# A nanobody against the ATP synthase epsilon chain

The starting design is a nanobody that lies against the ATP synthase epsilon chain from Actinomycetota, touching it with all three CDR loops and part of its framework. Every structure and binding outcome here is computed rather than measured.

Target sequence: MAELNVEIVAVDRNIWSGTAKFLFTRTTVGEIGILPRHIPLVAQLVDDAMVRVEREGEKDLRIAVDGGFLSVTEEGVSILAESAEFESEIDEAAAKQDSESDDPRIAARGRARLRAVGAID

Starting design: QVQLVESGGGLVQAGGSLRLSCAASGFTYPIYLVAWYRQAPGKEREWVAAITMGDGITKYADSVKGRFTISRDNAKNTVYLQMNSLKPEDTAVYYCYVTSDRSYWGQGTQVTVSA

Modelled complex:
């Protein structure tokens, strides 16, 4: 069956590469879902984005993304980000503290992390 | 046929400047994103700066913010990376990365910053 190639790239390394049935995230112009063979596009992710990668027979991957782009080509979808963290890497208490920061960048990163762990929608 | 032509690399002393160019030709689909990546010896390739060709939204790696500026000239299908206040840590092969119907990589241009 058709598969979506996914690549999540942070500044200093490839964070994850693999295949998926579906990728979902929020862009500055709305929520978007990418299925295999989606037409090419580029979109800017919101500052507090969470990326959800749905895989055949496996738990969804949930990734907090710190600023970046969603890029779709015929080859698949790439997320280019300043940093990215998997749900499993996230300290929820630290993320909650960050989300309450007066610094908008820190607050947005906190919210992305809370979304990845499912603490907020 | 698609071509990406990178230019502007070279040897420069710390504190100096270089301007890289990536000229794209032969594309039959729109170009959506252009990014510069760099790879130093023994390190993973990292993206440095990116620009959306349609609306000019830019993003930069923290290590280059305030020193590097990415810009576009859509009439020439060319993207520039102005690199100021160069440091020895900026030494790397710089690659142009373009998304359109597919992703495309340039051959790379060497930037060397001497102390």
């Amino acid at each position: 069956m058709a598969e979506l190639n996914v690549e999540i790239v942070a500044v200093d390394r490839n964070i994850w590469s693999g295949t998926a049935k579906f990728l979902f995230t929020r862009t500055t112009v709305g929520e978007i879902g990418i299925l295999p063979r989606h037409i090419p596009l580029v979109a800017q992710l919101v500052d507090d984005a969470m990326v959800r990668v749905e895989r055949e027979g496996e738990k969804d991957l949930r990734i907090a993304v710190d600023g970046g782009f969603l890029s779709v080509t015929e080859e698949g979808v790439s997320i280019l980000a300043e940093s990215a963290e998997f749900e499993s890497e996230i300290d929820e208490a630290a993320a909650k503290q960050d989300s309450e920061s007066d610094d908008p960048r820190i607050a947005a990163r906190g919210r992305a992390r809370l979304r990845a762990v499912g603490a907020i929608d | 046929q698609v071509q990406l032509v990178e230019s502007g690399g070279g040897l420069v002393q710390a504190g100096g400047s270089l301007r890289l160019s990536c000229a794209a030709s032969g594309f039959t689909y729109p170009i959506y994103l252009v990014a510069w990546y760099r790879q130093a010896p023994g390190k993973e390739r990292e993206w440095v700066a990116a620009i959306t060709m349609g609306d000019g939204i830019t993003k930069y790696a923290d290590s280059v913010k305030g020193r590097f500026t990415i810009s576009r000239d859509n009439a020439k299908n060319t993207v520039y990376l102005q690199m100021n206040s160069l440091k020895p840590e900026d030494t790397a092969v710089y690659y142009c990365y373009v998304t359109s119907d597919r992703s495309y990589w340039g051959q790379g241009t060497q930037v060397t910053v001497s102390a």

Numbering runs sequentially along each chain, without an antibody scheme. Binder Y32 and L33 in CDR1, with A50, T52, I57 and K59 in CDR2, cover a largely hydrophobic target patch around P40, V42 and F69. Framework W47 forms a backbone hydrogen bond with target V11, while CDR3 runs along target T73, E74 and E75. All substitutions are in the binder, and each mutant is built on and compared with the running best, initially this design.

## CDR3, the acidic loop and the hydrophobic patch

Does the L33N, R102Q mutant at least match the running best? No, its predicted binding falls far short. Binder L33 originally rests on target V42 and F69, and R102 on target E75. The mutant has no reliable pose, and the two effects cannot be separated.

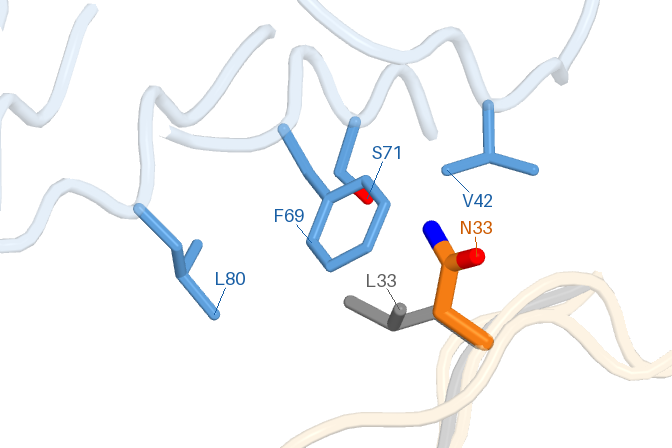
L33N laid onto the earlier pose, with the old side chain gray, the new one orange, and target V42, F69, S71 and L80 blue. These views use one predicted model apiece and draw its polar contacts as dashes; the text goes by what most predictions agree on, which may be fewer bonds.

Does binding drop with R102A alone? Yes, it is predicted to drop steeply, and no dependable pose emerges. Alanine removes the long, positive side chain lying against target E75, so lost packing, lost charge or both may be responsible.

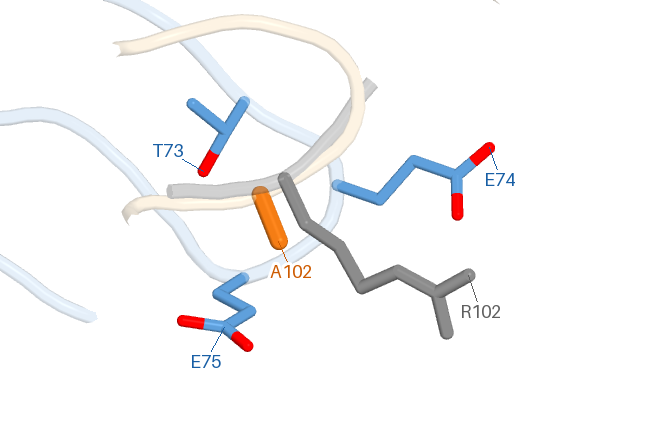
R102A beside target T73, E74 and E75.

Is it true that D101N with S103T makes a weaker binder? No, the modelled binder becomes stronger. Binder N101 keeps the backbone hydrogen bond to target E74 and now nestles against it, without aspartate's negative charge. T103 preserves serine's hydrogen bonds to target E75, while binder T99 loosens from target T73. Relief of repulsion is a plausible cause, though neither substitution is tested alone. Both are carried forward.

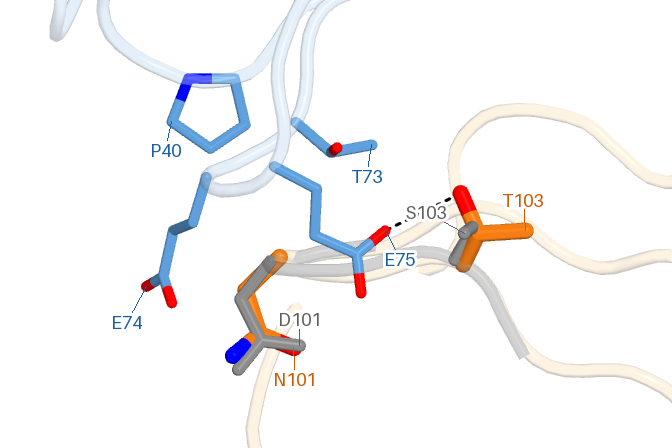
D101N and S103T with target P40, T73, E74 and E75.

## Around target V42 and F69

Should we expect K59N to boost binding? No, expect a large decline. Binder K59 reaches across target Q44 and F69, and asparagine may be too short to do so, although the mutant cannot be placed with confidence.

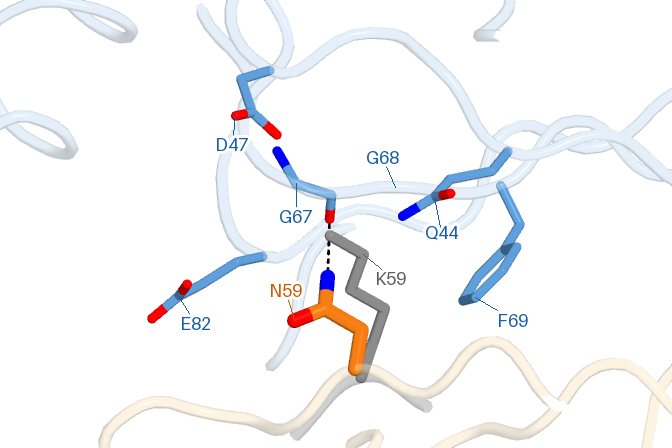
K59N near target Q44, F69 and E82.

Is Y32L with T99P an upgrade? No, it is a severe predicted downgrade, with no convincing pose. In the running best, Y32 covers target P40 and V42, while T99 only grazes target S71 and T73. Proline could distort the CDR3 backbone, but this pair alone cannot assign blame.

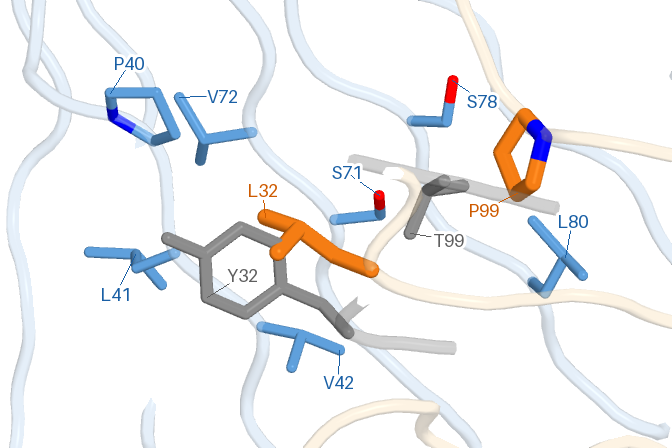
Y32L and T99P with target P40, V42, S71 and their neighbours.

Does the L33A, T52L, K59R mutant retain less affinity than the running best? Yes, far less is predicted. All three original side chains touch target F69, and L33 and T52 also meet target V42. Shrinking one while enlarging the others may spoil their joint fit, but there is no trustworthy pose to check.

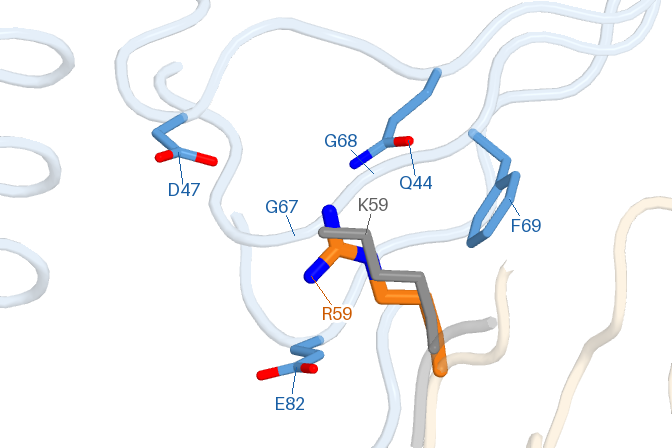
K59R near target Q44, F69 and E82.

Does Y32L alone clear the bar set by the running best? Yes, its predicted binding surpasses it. Leucine keeps tyrosine's contacts with target P40 and V42 and adds L41, suggesting a better fit to this nonpolar stretch. Binder Y29 also settles on target P40, and N101 gains a hydrogen bond to target E74. Y32L is kept, and the earlier pair's decline now points to T99P, alone or in combination.

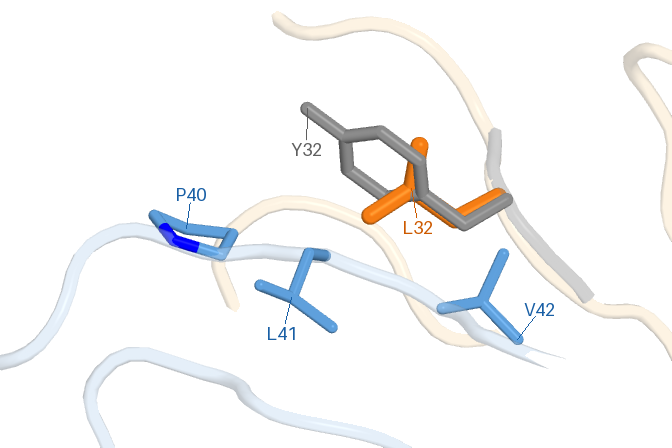
Y32L against target P40, L41 and V42.

## The three CDR loops

Does binding drop with L33H and N101T? Yes, computed binding drops sharply, and the nanobody sits differently. Binder residue 33 leaves target V42 and F69 for A10, V11 and E82, hydrogen bonding to the V11 and A81 backbone. Residue 101 moves from target E74 to V42 and F69. These contacts replace the earlier arrangement, so they should not be read as gains.

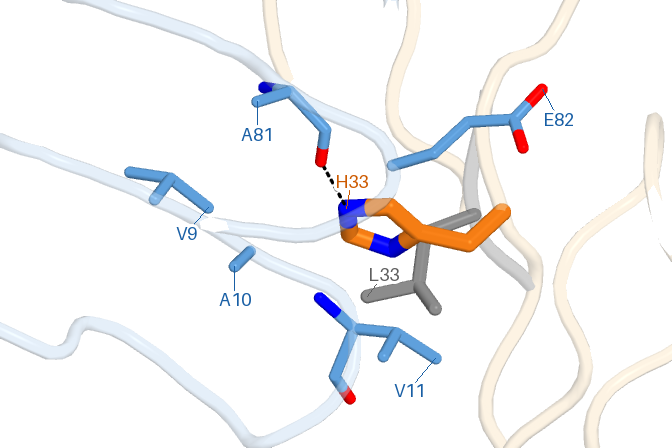
L33H with target A10, V11, A81 and E82, the old binder laid onto the new pose.

Is it true that Y97H, S100I and R102E together weaken binding? Yes, the predicted binder is much weaker and lacks a settled pose. Binder Y97 and S100 only brush the target, whereas R102 forms a salt bridge with target E75. Reversing that charge is a likely contributor, though it is not isolated.

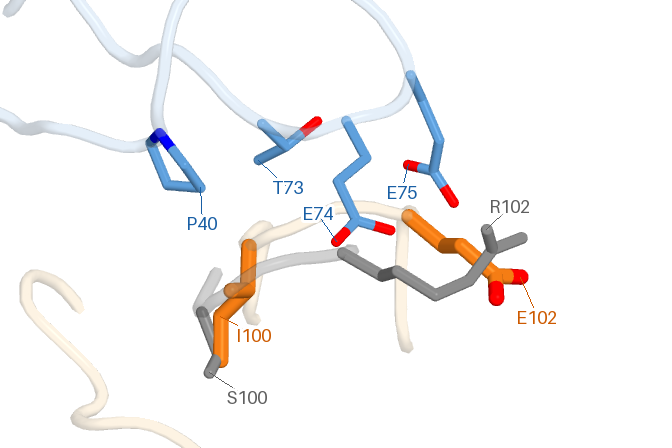
R102E and S100I laid onto the earlier pose, with target P40, T73, E74 and E75.

Should we expect a boost from D55S? No, expect a steep decline. Binder D55 has no steady target contact, while S55 hydrogen bonds to target E82 in a different pose. The old contacts do not explain why this position matters.

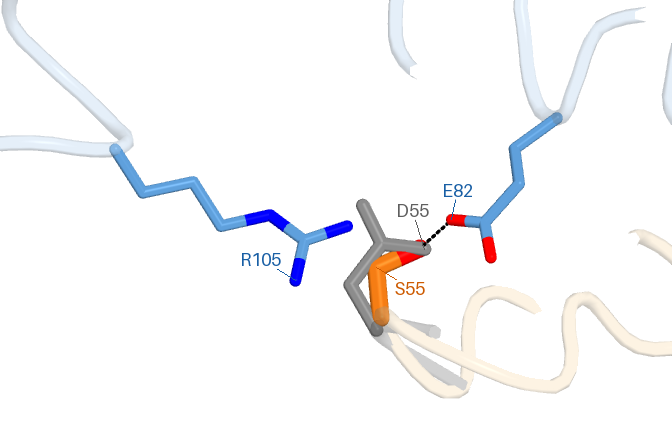
D55S with target E82 and R105, the old binder laid onto the new pose.

Is the Y29I, K59V, S100G mutant an upgrade? No, it is computed to be a major downgrade, with its placement uncertain. It replaces binder Y29 on target P40, K59 on target F69, and the lightly engaged S100. Shortening K59 echoes K59N, but glycine could also loosen CDR3.

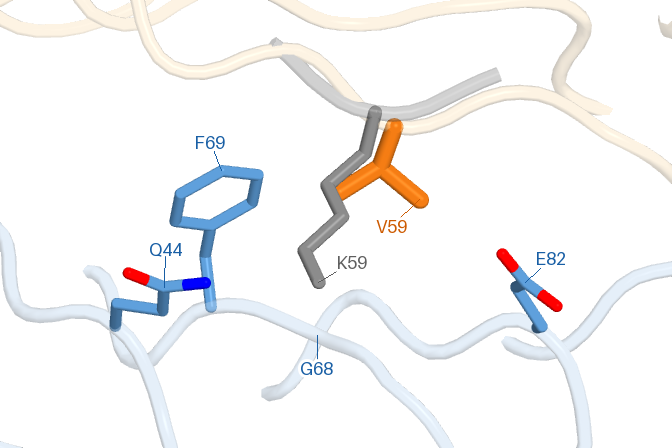
K59V with target Q44, G68, F69 and E82.

Does the A50Y mutant retain less affinity than the running best? Yes, its modelled affinity is far lower, and no clear pose is found. Binder A50 sits directly against target F69, where a rigid tyrosine ring may not fit.

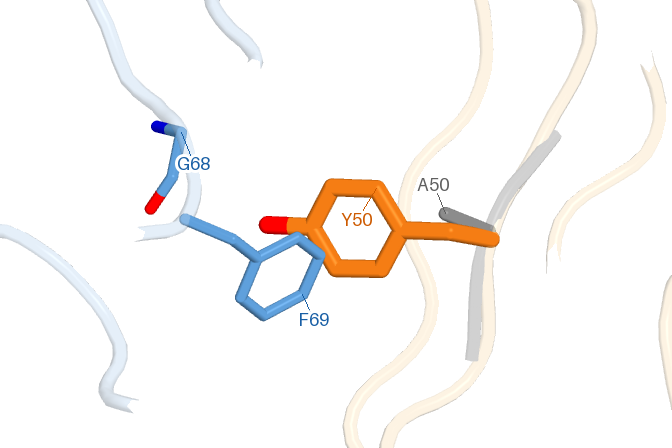
A50Y laid onto the earlier pose, beside target G68 and F69.

Does L33V with T52I measure up to the running best? No, predicted binding falls far below it. Both original residues lie on target V42 and F69. The replacements are hydrophobic yet give no reliable pose, suggesting that shape matters as well as nonpolar character.

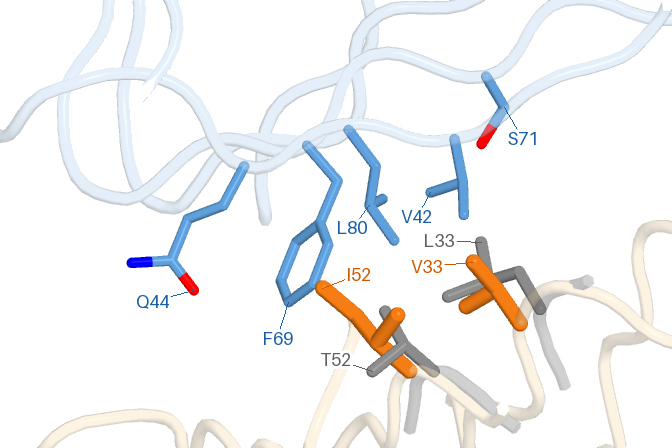
T52I and L33V with target V42, Q44, F69, S71 and L80.

## From target F69 to the acidic loop

Does binding drop with A50I, G54D and T103R? No, it is predicted to climb. Binder I50 keeps alanine's contact with target F69 and reaches L80, so this position can accept some extra bulk. Residue 54 makes no steady contact before or after. R103 gives up one of threonine's hydrogen bonds to target E75 but keeps the backbone one, adding a salt bridge to target E7, hydrogen bonds to T73 and S78, and packing against T73 and E75.

Elsewhere, binder L33 reaches target L80, binder E46 meets target D12, and binder K59 pairs with target E82, while binder T52 leaves target V42. Arginine's reach and charge look useful, but no substitution earns sole credit. All three enter the running best.

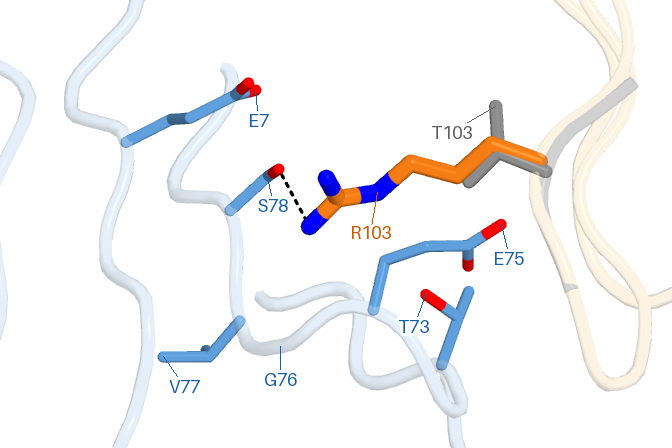
T103R among target E7, T73, E75 and S78.

Is it true that R102Y makes a weaker binder? No, predicted binding barely shifts. Tyrosine loses arginine's salt bridges to target E74 and E75 but still lies against both, while binder N101 and R103 shed some contacts. Set beside R102A in the starting design, this suggests that packing can matter more than charge here. R102 stays.

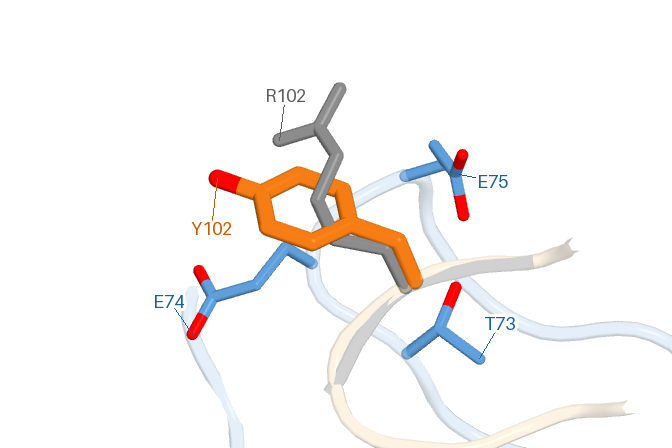
R102Y beside target T73, E74 and E75.

Should we expect I57L, Y97F and R103F to boost binding? No, expect a large loss. Binder L57 only skims target Q44 and F69, where isoleucine packs, and residue 97 remains marginal at target L80. F103 spreads over target S71, T73 and G76 through S78, but loses the E7 salt bridge and the hydrogen bonds to T73 and S78. These losses plausibly outweigh gains elsewhere, such as binder T99 bonding to target S71, though the substitutions are not separated.

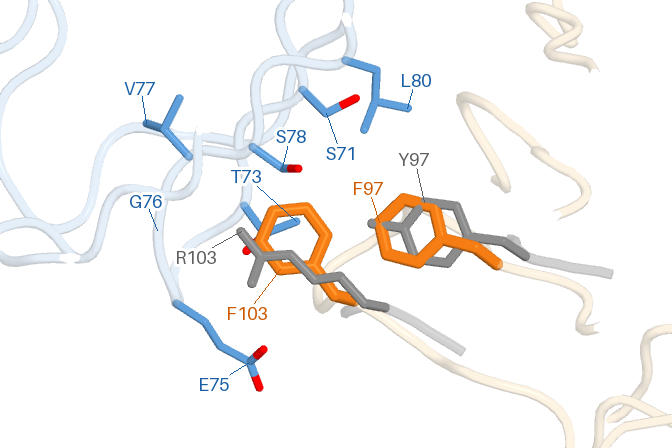
R103F and Y97F with target S71, T73, E75, S78 and L80.

## CDR1 and the stretch around target P40

Is L32M an upgrade? No, the prediction is more of a sidegrade. Methionine covers target P40, L41 and V42 just as leucine does, consistent with either flexible, nonpolar chain suiting this surface. The running best keeps L32.

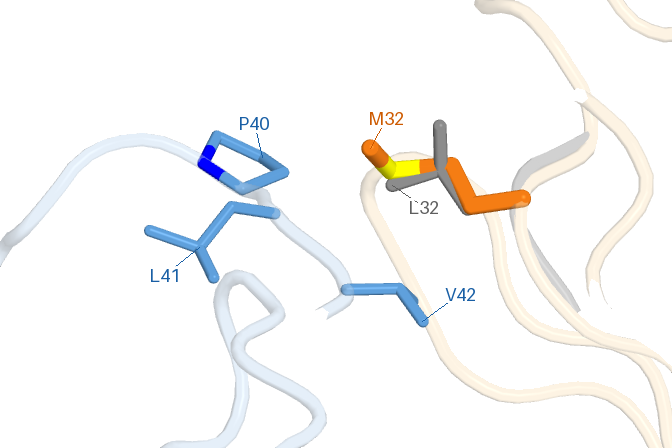
L32M against target P40, L41 and V42.

Does the L32N, L33V, N101A mutant retain less affinity? Yes, much less is computed, and its pose is unresolved. Both binder leucines cover the hydrophobic patch, and N101 hydrogen bonds to target E74. Added polarity, shorter reach and the lost amide could each contribute.

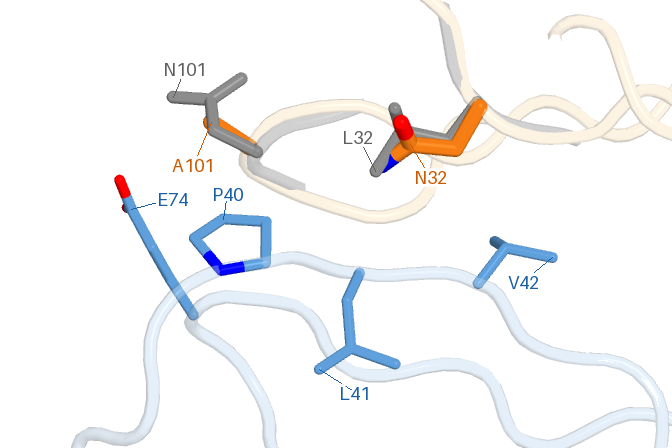
L32N and N101A laid onto the earlier pose, with target P40, L41, V42 and E74.

Is the Y29I mutant at least as good as the running best? Yes, it roughly matches it in predicted binding. Isoleucine loses tyrosine's contact with target P40, and some CDR3 contacts fade, at little apparent cost. This hints that K59V or S100G accounts for their shared mutant's decline, although the background differs. Y29 is retained.

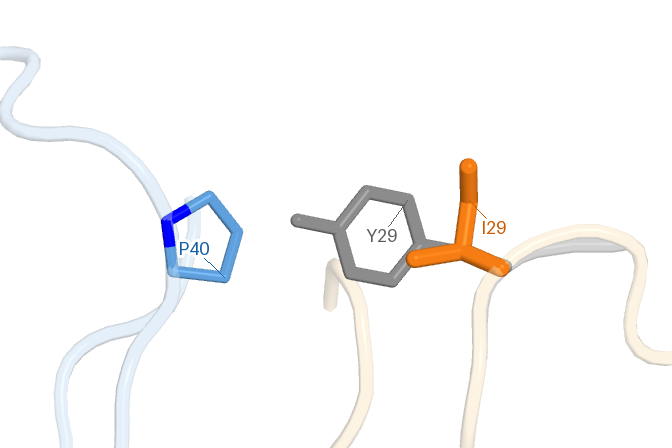
Y29I near target P40.

## What this target wants from a binder

The best design overall comes from the A50I, G54D, T103R mutant. It differs from the start by Y32L, A50I, G54D, D101N and S103R, and is predicted to bind far better, with a confidently modelled interface.

Final design: QVQLVESGGGLVQAGGSLRLSCAASGFTYPILLVAWYRQAPGKEREWVAIITMDDGITKYADSVKGRFTISRDNAKNTVYLQMNSLKPEDTAVYYCYVTSNRRYWGQGTQVTVSA

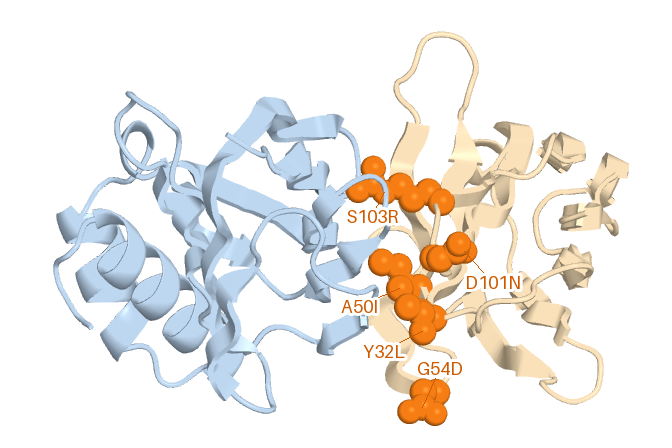
The whole final complex, with the target pale blue, the binder pale orange and side chains that differ from the start as orange spheres.

On the hydrophobic patch, the predictions favor leucine or methionine at binder position 32, against target P40, L41 and V42. Around target F69, they favor binder L33, I50, T52, I57 and the long K59. Every mutant replacing L33 fares badly, though always alongside other substitutions. Framework W47 holds target V11 in both the starting and final models, but is never varied.

At the acidic loop, the predictions favor neutral asparagine at binder position 101, a large side chain such as arginine or tyrosine at 102, and arginine at 103, reaching target E7, T73 and S78. Support for I50, N101 and R103 comes only from combined substitutions.

The predictions argue against tyrosine at binder position 50, asparagine at 59, alanine at 102 and probably proline at 99. They also favor keeping D55, which has no steady contact, while tolerating isoleucine in place of Y29, which has one. Contacts alone therefore do not show which positions are safe to change.